Interviewer: What surface does the binder cover? The target is a bacterial ribonuclease P protein component: MLPRGNRLTSKRDFERVKQKGTLFNKGSIGLSVYNRGDQKPTRVGIIVSLKVSKKAVDRNKIKRMIRESIRRKLDSFKKGYDIVFLTKTSIIDKDSKSVDGNIANLLERGGLVEK

The starting binder is this nanobody: QVQLQESGGGLVQAGGSLRLSCAASGRTSSVGTMGWFRQAPGKEREFVTAINLWLGDTNYADSVKGRFTISRDNAKNTAYLQMNSLKPEDTAVYYCAGTNRLVLTSRSQVNYWGQGTQVTVSS

Backbone model:
């Protein structure tokens, strides 16, 4: 699990990231990035829709895979962002190494990590 | 970077149906949402509908709800607009639109425009 201060939780905050954030994509993963403009911790949300799988166990497995990749990179995150990861249905066929590489790419292109 | 090309416009009697297509080419991976705007003579270009290419969420202007249906075929990078129960008031040039955002509801959000296709609904 991600630290509590790094979790994007409210429906309103998810909607703001969807409406105002800039989308980057790599492979089966998308990342929407919204700059809050403050110095509070960056918050992370993950959406795995029912269209990826109707089975909750599958969706939770995918969410866990993404969370673990993010957890390993948290120390390098810039502050002040709300970000949302999204997946295409093809994510169900991807392994954790592929997902980890795509997340690293997205974080760099989205400007979320210190250089 | 992204080119959008509409097709399927034409002349139809009131109460009839048309299906518009919008094919995207180029760096299509940058497009998060596709949709349609329309412009009647002497009026501003107005939002009609959009579909989120990642989540599948759709949004419709009130004037077309229940009559129009947007869909997509991600393998073909194509969005479709099924227009049923057409009215003379639907007469306009229909423009395909694309955005790098996950929501599209206004012209200010559009990153890519098509060239437009005429839809004329006769009474």
């Amino acid at each position: 699990m991600l630290p509590r201060g790094n979790r994007l939780t409210s429906k309103r905050d998810f909607e703001r990231v969807k409406q105002k954030g800039t989308l980057f994509n790599k492979g089966s993963i998308g990342l929407s990035v919204y700059n809050r403009g403050d110095q509070k911790p960056t918050r992370v949300g993950i959406i795995v829709s029912l269209k990826v799988s109707k089975k909750a166990v599958d969706r939770n497995k995918i969410k866990r895979m993404i969370r673990e990749s993010i957890r390993r990179k948290l120390d390098s995150f810039k502050k002040g962002y709300d970000i949302v990861f999204l997946t295409k249905t093809s994510i169900i066929d991807k392994d954790s190494k592929s997902v980890d590489g795509n997340i690293a790419n997205l974080l760099e292109r989205g400007g979320l990590v210190e250089k | 970077q992204v080119q959008l090309q509409e097709s399927g416009g034409g002349l139809v009697q009131a109460g009839g149906s048309l299906r518009l297509s919008c094919a995207a080419s180029g760096r299509t991976s940058s497009v998060g949402t596709m949709g349609w705007f329309r412009q009647a003579p002497g009026k501003e270009r107005e939002f009609v509908t959009a579909i989120n290419l990642w989540l599948g969420d759709t949004n419709y202007a009130d004037s077309v709800k229940g009559r129009f249906t947007i869909s997509r075929d991600n393998a073909k990078n194509t969005a479709y607009l099924q227009m049923n129960s057409l009215k003379p008031e639907d007469t306009a040039v229909y423009y395909c639109a694309g955005t790098n955002r996950l929501v599209l509801t206004s012209r200010s959000q559009v990153n890519y425009w098509g060239q437009g296709t005429q839809v004329t609904v006769s009474s």

Designer: It covers a patch of strands, including the target's Leu23, Asn25 and Leu86, beside a helix bearing Lys18 and Gln19. The binder's Trp54 and Leu55 in CDR2 and Leu102 and Val103 in CDR3 rest there. Numbering is sequential along each chain, with no antibody scheme. Every structure and outcome here is a computer prediction, not a measurement.

Interviewer: Each round alters the binder, starting from the best design so far. Should I worry about aspartate 57 to serine?

Designer: Yes, predicted binding worsens. Asp57 in CDR2 grazes the target's Lys18, while serine makes no lasting contact. A negative charge probably suits this lysine-rich surface.

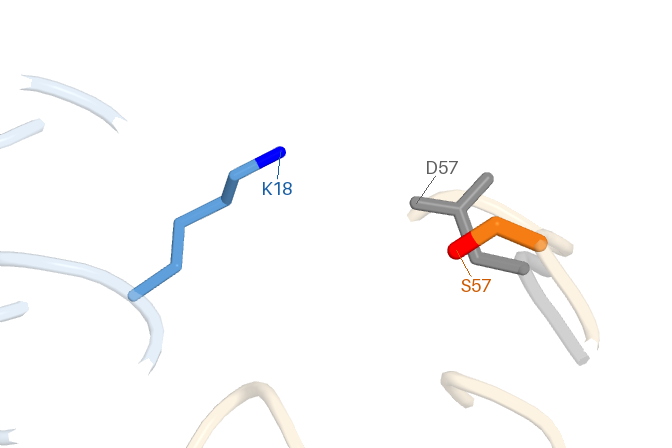
Aspartate 57 to serine near Lys18, with the old side chain gray, the new one orange and target residues blue. Here and below, any dashes link polar atoms that lie close in one sampled model; the discussion ignores those that don't recur across predictions.

Interviewer: Suppose we swap serine 30 to aspartate. An upgrade?

Designer: More of a wash, as modelled. Ser30 in CDR1 has no steady partner, and aspartate only brushes the target's Asn25. Serine stays.

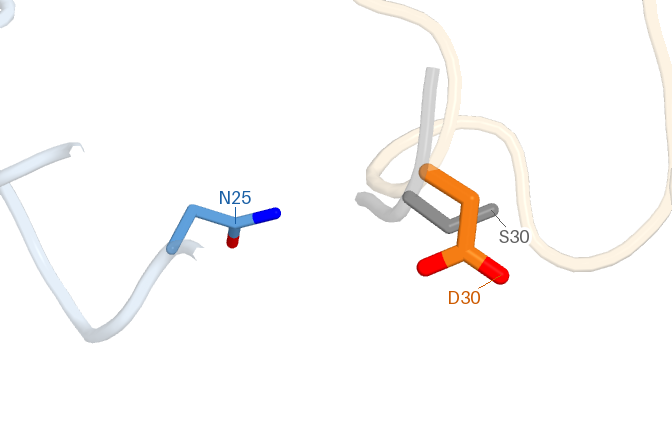
Serine 30 to aspartate, with target Asn25.

Interviewer: Do tryptophan 54 to leucine, leucine 102 to glutamine and valine 103 to glutamate together gain binding?

Designer: No, they lose heavily in the prediction, and the binder has no reliable placement. The original residues cover the target's strands and helix. Shrinking one and making the others polar plausibly undoes that, but this round cannot apportion blame.

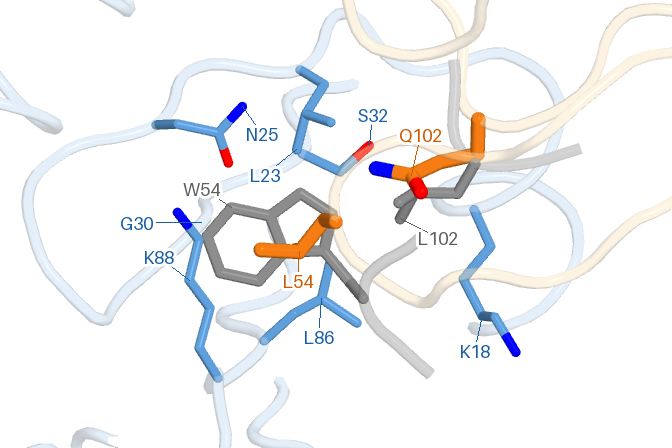
Tryptophan 54 to leucine and leucine 102 to glutamine, with target residues including Lys18, Leu23 and Leu86.

Interviewer: Could leucine 102 to glutamine alone wreck binding?

Designer: Yes, predicted binding falls sharply, with the docking again uncertain. Leu102 nestles against the target's Lys18, Leu23 and Leu86, and forms a backbone hydrogen bond with Lys18. A polar amide likely fits that greasy spot poorly.

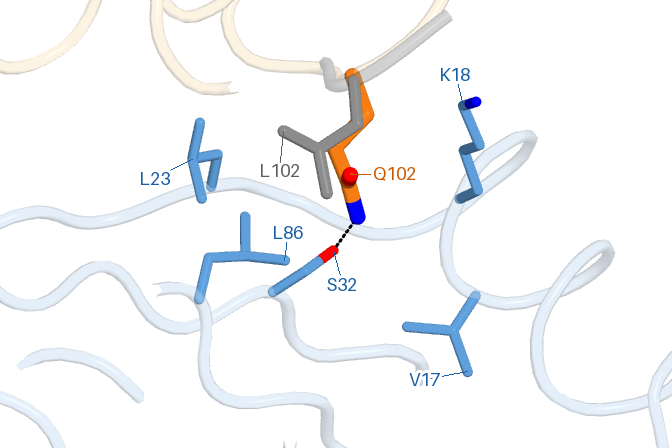
Leucine 102 to glutamine, with target residues including Lys18, Leu23 and Leu86.

Interviewer: Would leucine 102 to phenylalanine be an upgrade?

Designer: No, a large predicted downgrade, without a trustworthy pose. Phenylalanine is hydrophobic too, so I suspect the ring is too bulky for leucine's niche.

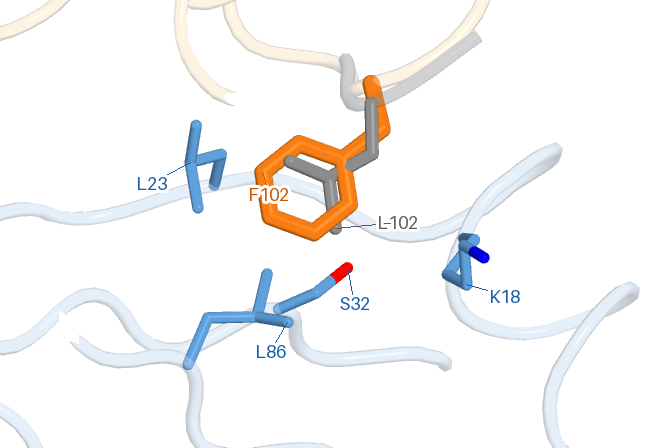
Leucine 102 to phenylalanine, with target Lys18, Leu23, Ser32 and Leu86.

Interviewer: Do leucine 55 to phenylalanine, aspartate 57 to asparagine and valine 103 to threonine make a gain?

Designer: No, a large computed loss, with no dependable docking. They enlarge a residue touching the target's Ile47 and Leu86, remove a charge near Lys18 and add polarity against Lys18 and Gln19. Any could contribute.

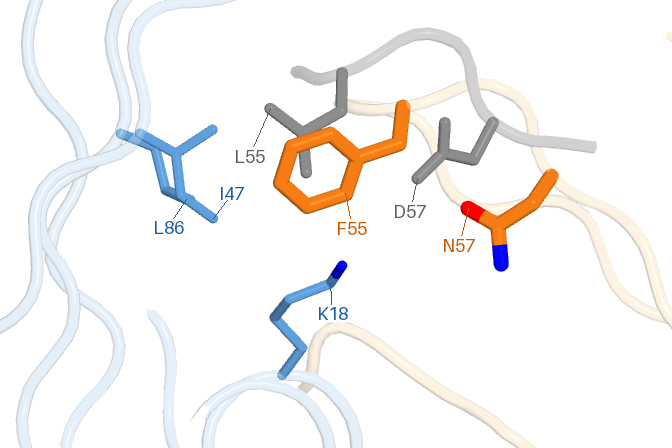
Leucine 55 to phenylalanine and aspartate 57 to asparagine, with target Lys18, Ile47 and Leu86.

Interviewer: Is leucine 55 to phenylalanine a worry by itself?

Designer: Yes, binding is expected to worsen. The ring keeps the target's Ile47 and Leu86, and a backbone hydrogen bond to Lys51 appears, but the binder's Val103 comes off Lys18. The extra bulk may shift the binder.

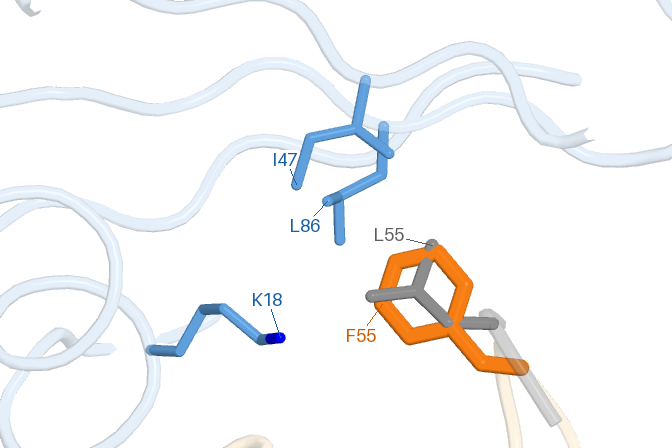
Leucine 55 to phenylalanine, with target Lys18, Ile47 and Leu86.

Interviewer: Suppose we try valine 103 to leucine. Does that help?

Designer: Yes, a predicted upgrade, and it carries forward. Leucine still leans on the target's Lys18 and Gln19 and adds a backbone hydrogen bond with Lys18, although the binder's Ser29 loses its bond to Asn25. CDR3 may sit better against the helix.

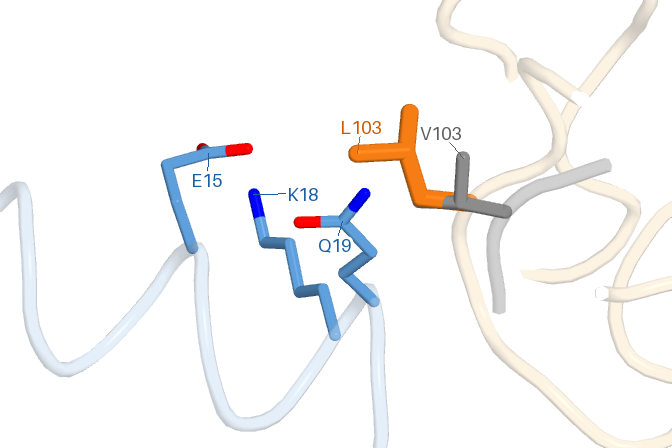
Valine 103 to leucine, with target Glu15, Lys18 and Gln19.

Interviewer: Is leucine 55 to valine a gain-of-binding substitution?

Designer: No, it loses a great deal of predicted binding. Valine trades the target's Ile47 and Leu86 for Ser49, and the binder's Asn100 loses its backbone bond with Leu23. Valine seems too short to fill in for leucine.

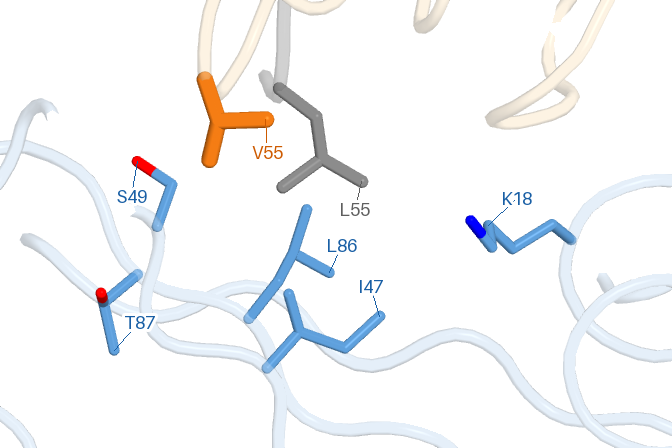
Leucine 55 to valine, with target residues including Ile47, Ser49 and Leu86.

Interviewer: Might arginine 101 to alanine hurt?

Designer: Yes, modelled binding weakens. Arg101 in CDR3 hydrogen bonds to the backbone of the target's Gln19. Alanine merely touches that residue, so the missing polar group probably matters.

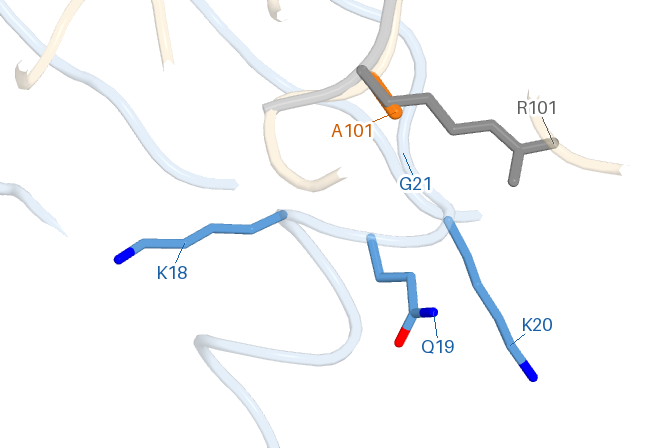
Arginine 101 to alanine, with target Lys18 through Gly21.

Interviewer: Would tryptophan 54 to tyrosine be a step up?

Designer: No, a predicted step down. Tryptophan spreads over the target's Leu23, Asn25, Ile29, Gly30, Leu86, Thr87 and Lys88. Tyrosine hydrogen bonds to Asn25 but gives up Ile29 and Thr87, suggesting that broad coverage is worth more.

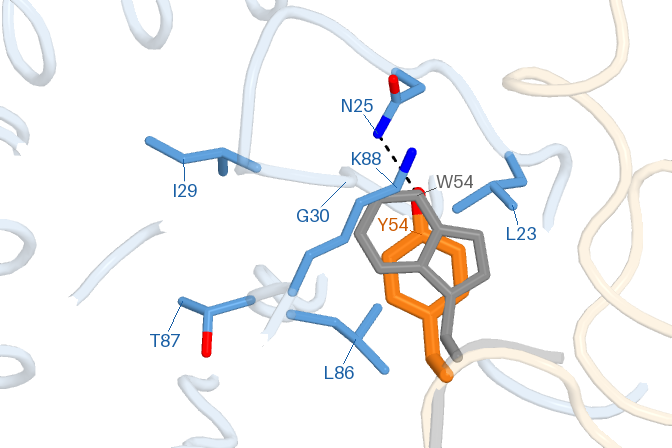
Tryptophan 54 to tyrosine, with target residues including Asn25, Ile29 and Thr87.

Interviewer: Does glycine 32 to asparagine count as a gain?

Designer: Yes, it gains predicted binding and is kept. Gly32 in CDR1 hardly reaches the target's Leu23, whereas asparagine lies against it and hydrogen bonds to its backbone, apparently filling a gap. The interface also rearranges: the binder's Asp57 forms a salt bridge with Lys51 and Trp54 bonds to Gly27's backbone. Meanwhile Trp54 leaves Leu23, Leu55 leaves Ile47, and Leu102 loses its backbone bond with Lys18.

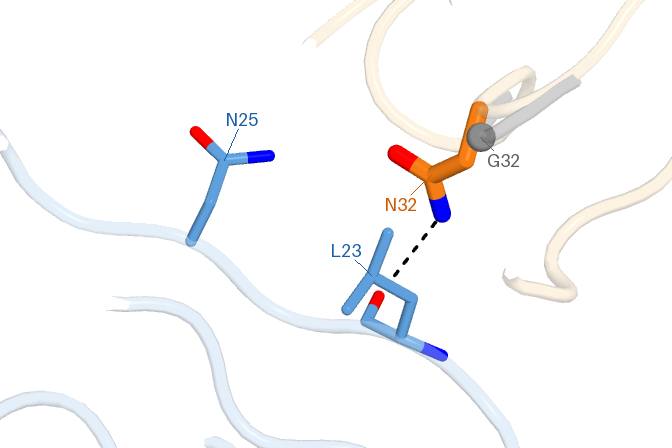
Glycine 32 to asparagine, with the old binder laid onto the new pose beside target Leu23 and Asn25.

Interviewer: Should I fear combining asparagine 52 to glutamine, arginine 101 to serine and leucine 103 to valine?

Designer: No, predicted binding improves, making this the best design so far. Position 52 in CDR2 only skims the target's Leu23 either way. Ser101 gives up contact with Lys20 but bonds to the backbones of Gln19 and Gly21. The binder's Leu102 and restored Val103 both gain backbone bonds with Lys18. CDR3 may be better seated, though no single substitution can claim the credit.

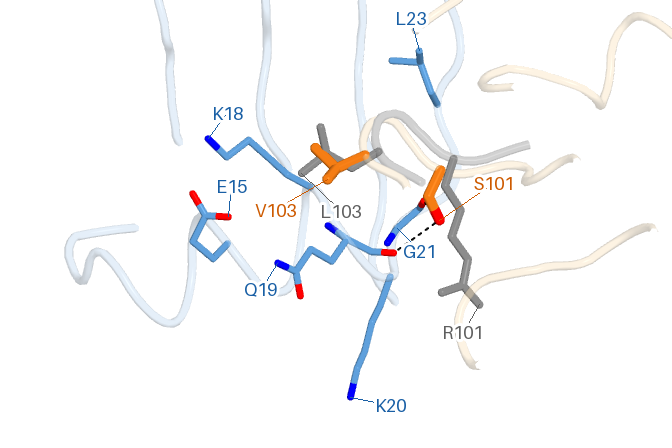
Arginine 101 to serine and leucine 103 to valine, with target residues including Lys18, Gln19 and Gly21.

Interviewer: Suppose we swap leucine 102 to valine. Any better?

Designer: A wash in the prediction, so leucine stays. Valine keeps the backbone bond and the same target partners, Lys18, Leu23 and Leu86. A compact aliphatic side chain seems sufficient.

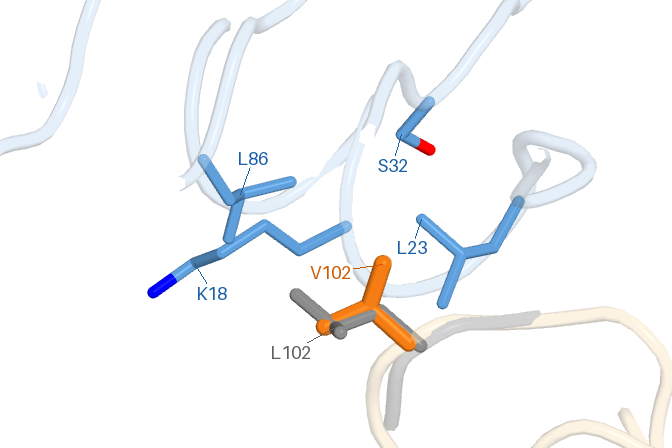
Leucine 102 to valine, with target Lys18, Leu23, Ser32 and Leu86.

Interviewer: Do threonine 33 to valine, serine 101 to arginine and threonine 105 to asparagine add binding?

Designer: No, they are computed to be neutral and are not kept. Position 33 has no stable target contact, and 105 still only grazes Gln19. Arg101 trades the target's Gly21 for Lys20. The binder's Trp54 gains hydrogen bonds with Gly27 and Lys88 while Leu102 and Val103 lose theirs with Lys18, perhaps cancelling out.

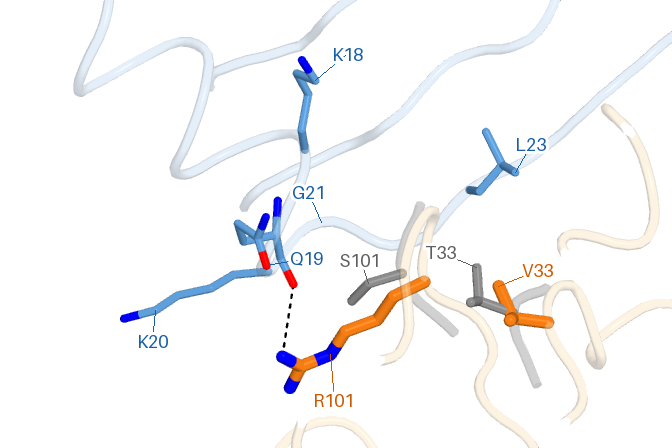
Serine 101 to arginine and threonine 33 to valine, with target Lys18 through Gly21 and Leu23.

Interviewer: Is leucine 55 to tyrosine cause for concern?

Designer: Yes, predicted binding drops steeply. Leu55 now rests on the target's Lys88. Tyrosine scarcely meets Leu86 instead, and the binder's Leu102 slips off Leu23. As with phenylalanine, a ring seems to disturb the fit elsewhere.

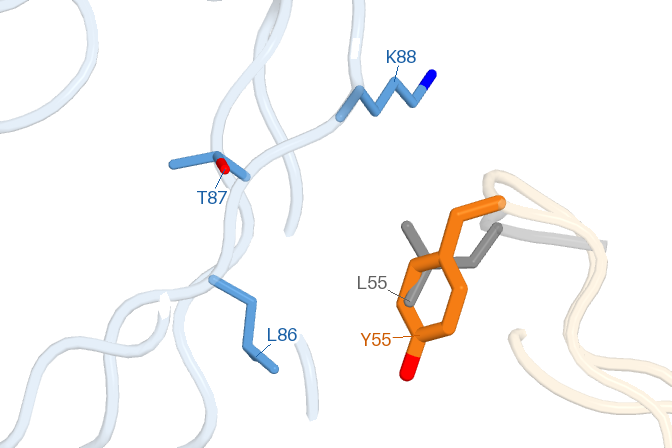
Leucine 55 to tyrosine, with target Leu86, Thr87 and Lys88.

Interviewer: Would serine 101 to arginine alone be an upgrade?

Designer: No, predicted binding is about level, and serine stays. Arginine keeps the bond to the target's Gln19 and touches Lys20, but the bond to Gly21 goes, as do CDR3's backbone bonds with Lys18. Serine alone therefore seems unlikely to explain the earlier combined gain.

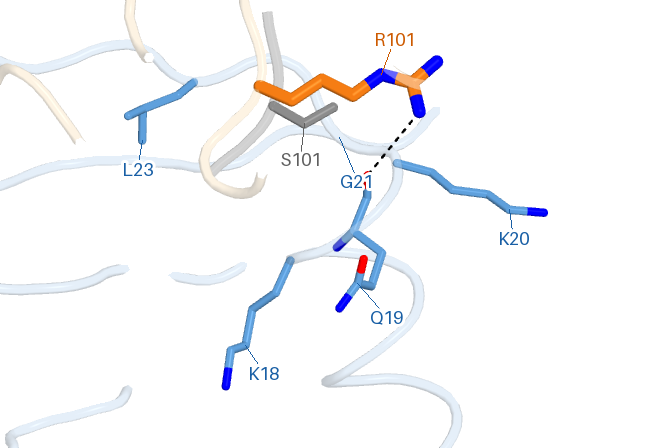
Serine 101 to arginine, with target Lys18 through Gly21 and Leu23.

Interviewer: Does threonine 105 to glutamine gain binding?

Designer: No, it is modelled as neutral and is not kept. Both side chains sit at the fringe of CDR3, just brushing the target's Gln19.

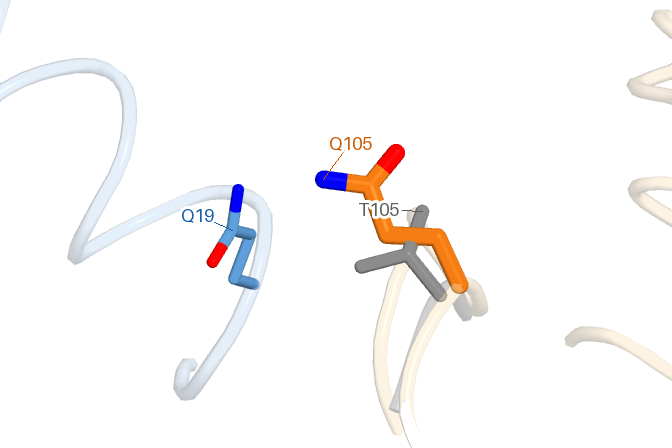
Threonine 105 to glutamine, with target Gln19.

Interviewer: Which design comes out best overall?

Designer: The one carrying glycine 32 to asparagine, asparagine 52 to glutamine and arginine 101 to serine, with position 103 back at valine. It is predicted to bind far better than the start, with a confidently modelled interface: QVQLQESGGGLVQAGGSLRLSCAASGRTSSVNTMGWFRQAPGKEREFVTAIQLWLGDTNYADSVKGRFTISRDNAKNTAYLQMNSLKPEDTAVYYCAGTNSLVLTSRSQVNYWGQGTQVTVSS

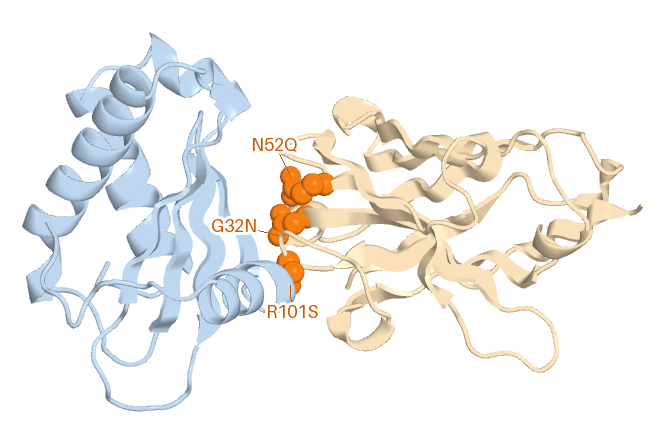
The final complex, with the target pale blue, the binder pale orange and side chains that differ from the start as orange spheres.

Interviewer: So what does this target want from a binder?

Designer: The predictions favor hydrophobic cover edged by hydrogen bonds to the target's backbone. On the binder, that means broad tryptophan at 54 over the strands, leucine at 55, leucine or valine at 102 against the target's Leu23 and Leu86, and a similar aliphatic residue at 103 against Lys18 and Gln19. They also favor asparagine at 32 alongside Asn100, both bonding to Leu23's backbone, a hydrogen bond donor such as serine or arginine at 101, and aspartate at 57 near the target's lysines. The substitutions tried at 30 and 105 matter little. Avoid rings at 55 and 102, glutamine at 102, and shrinking 54 or 55.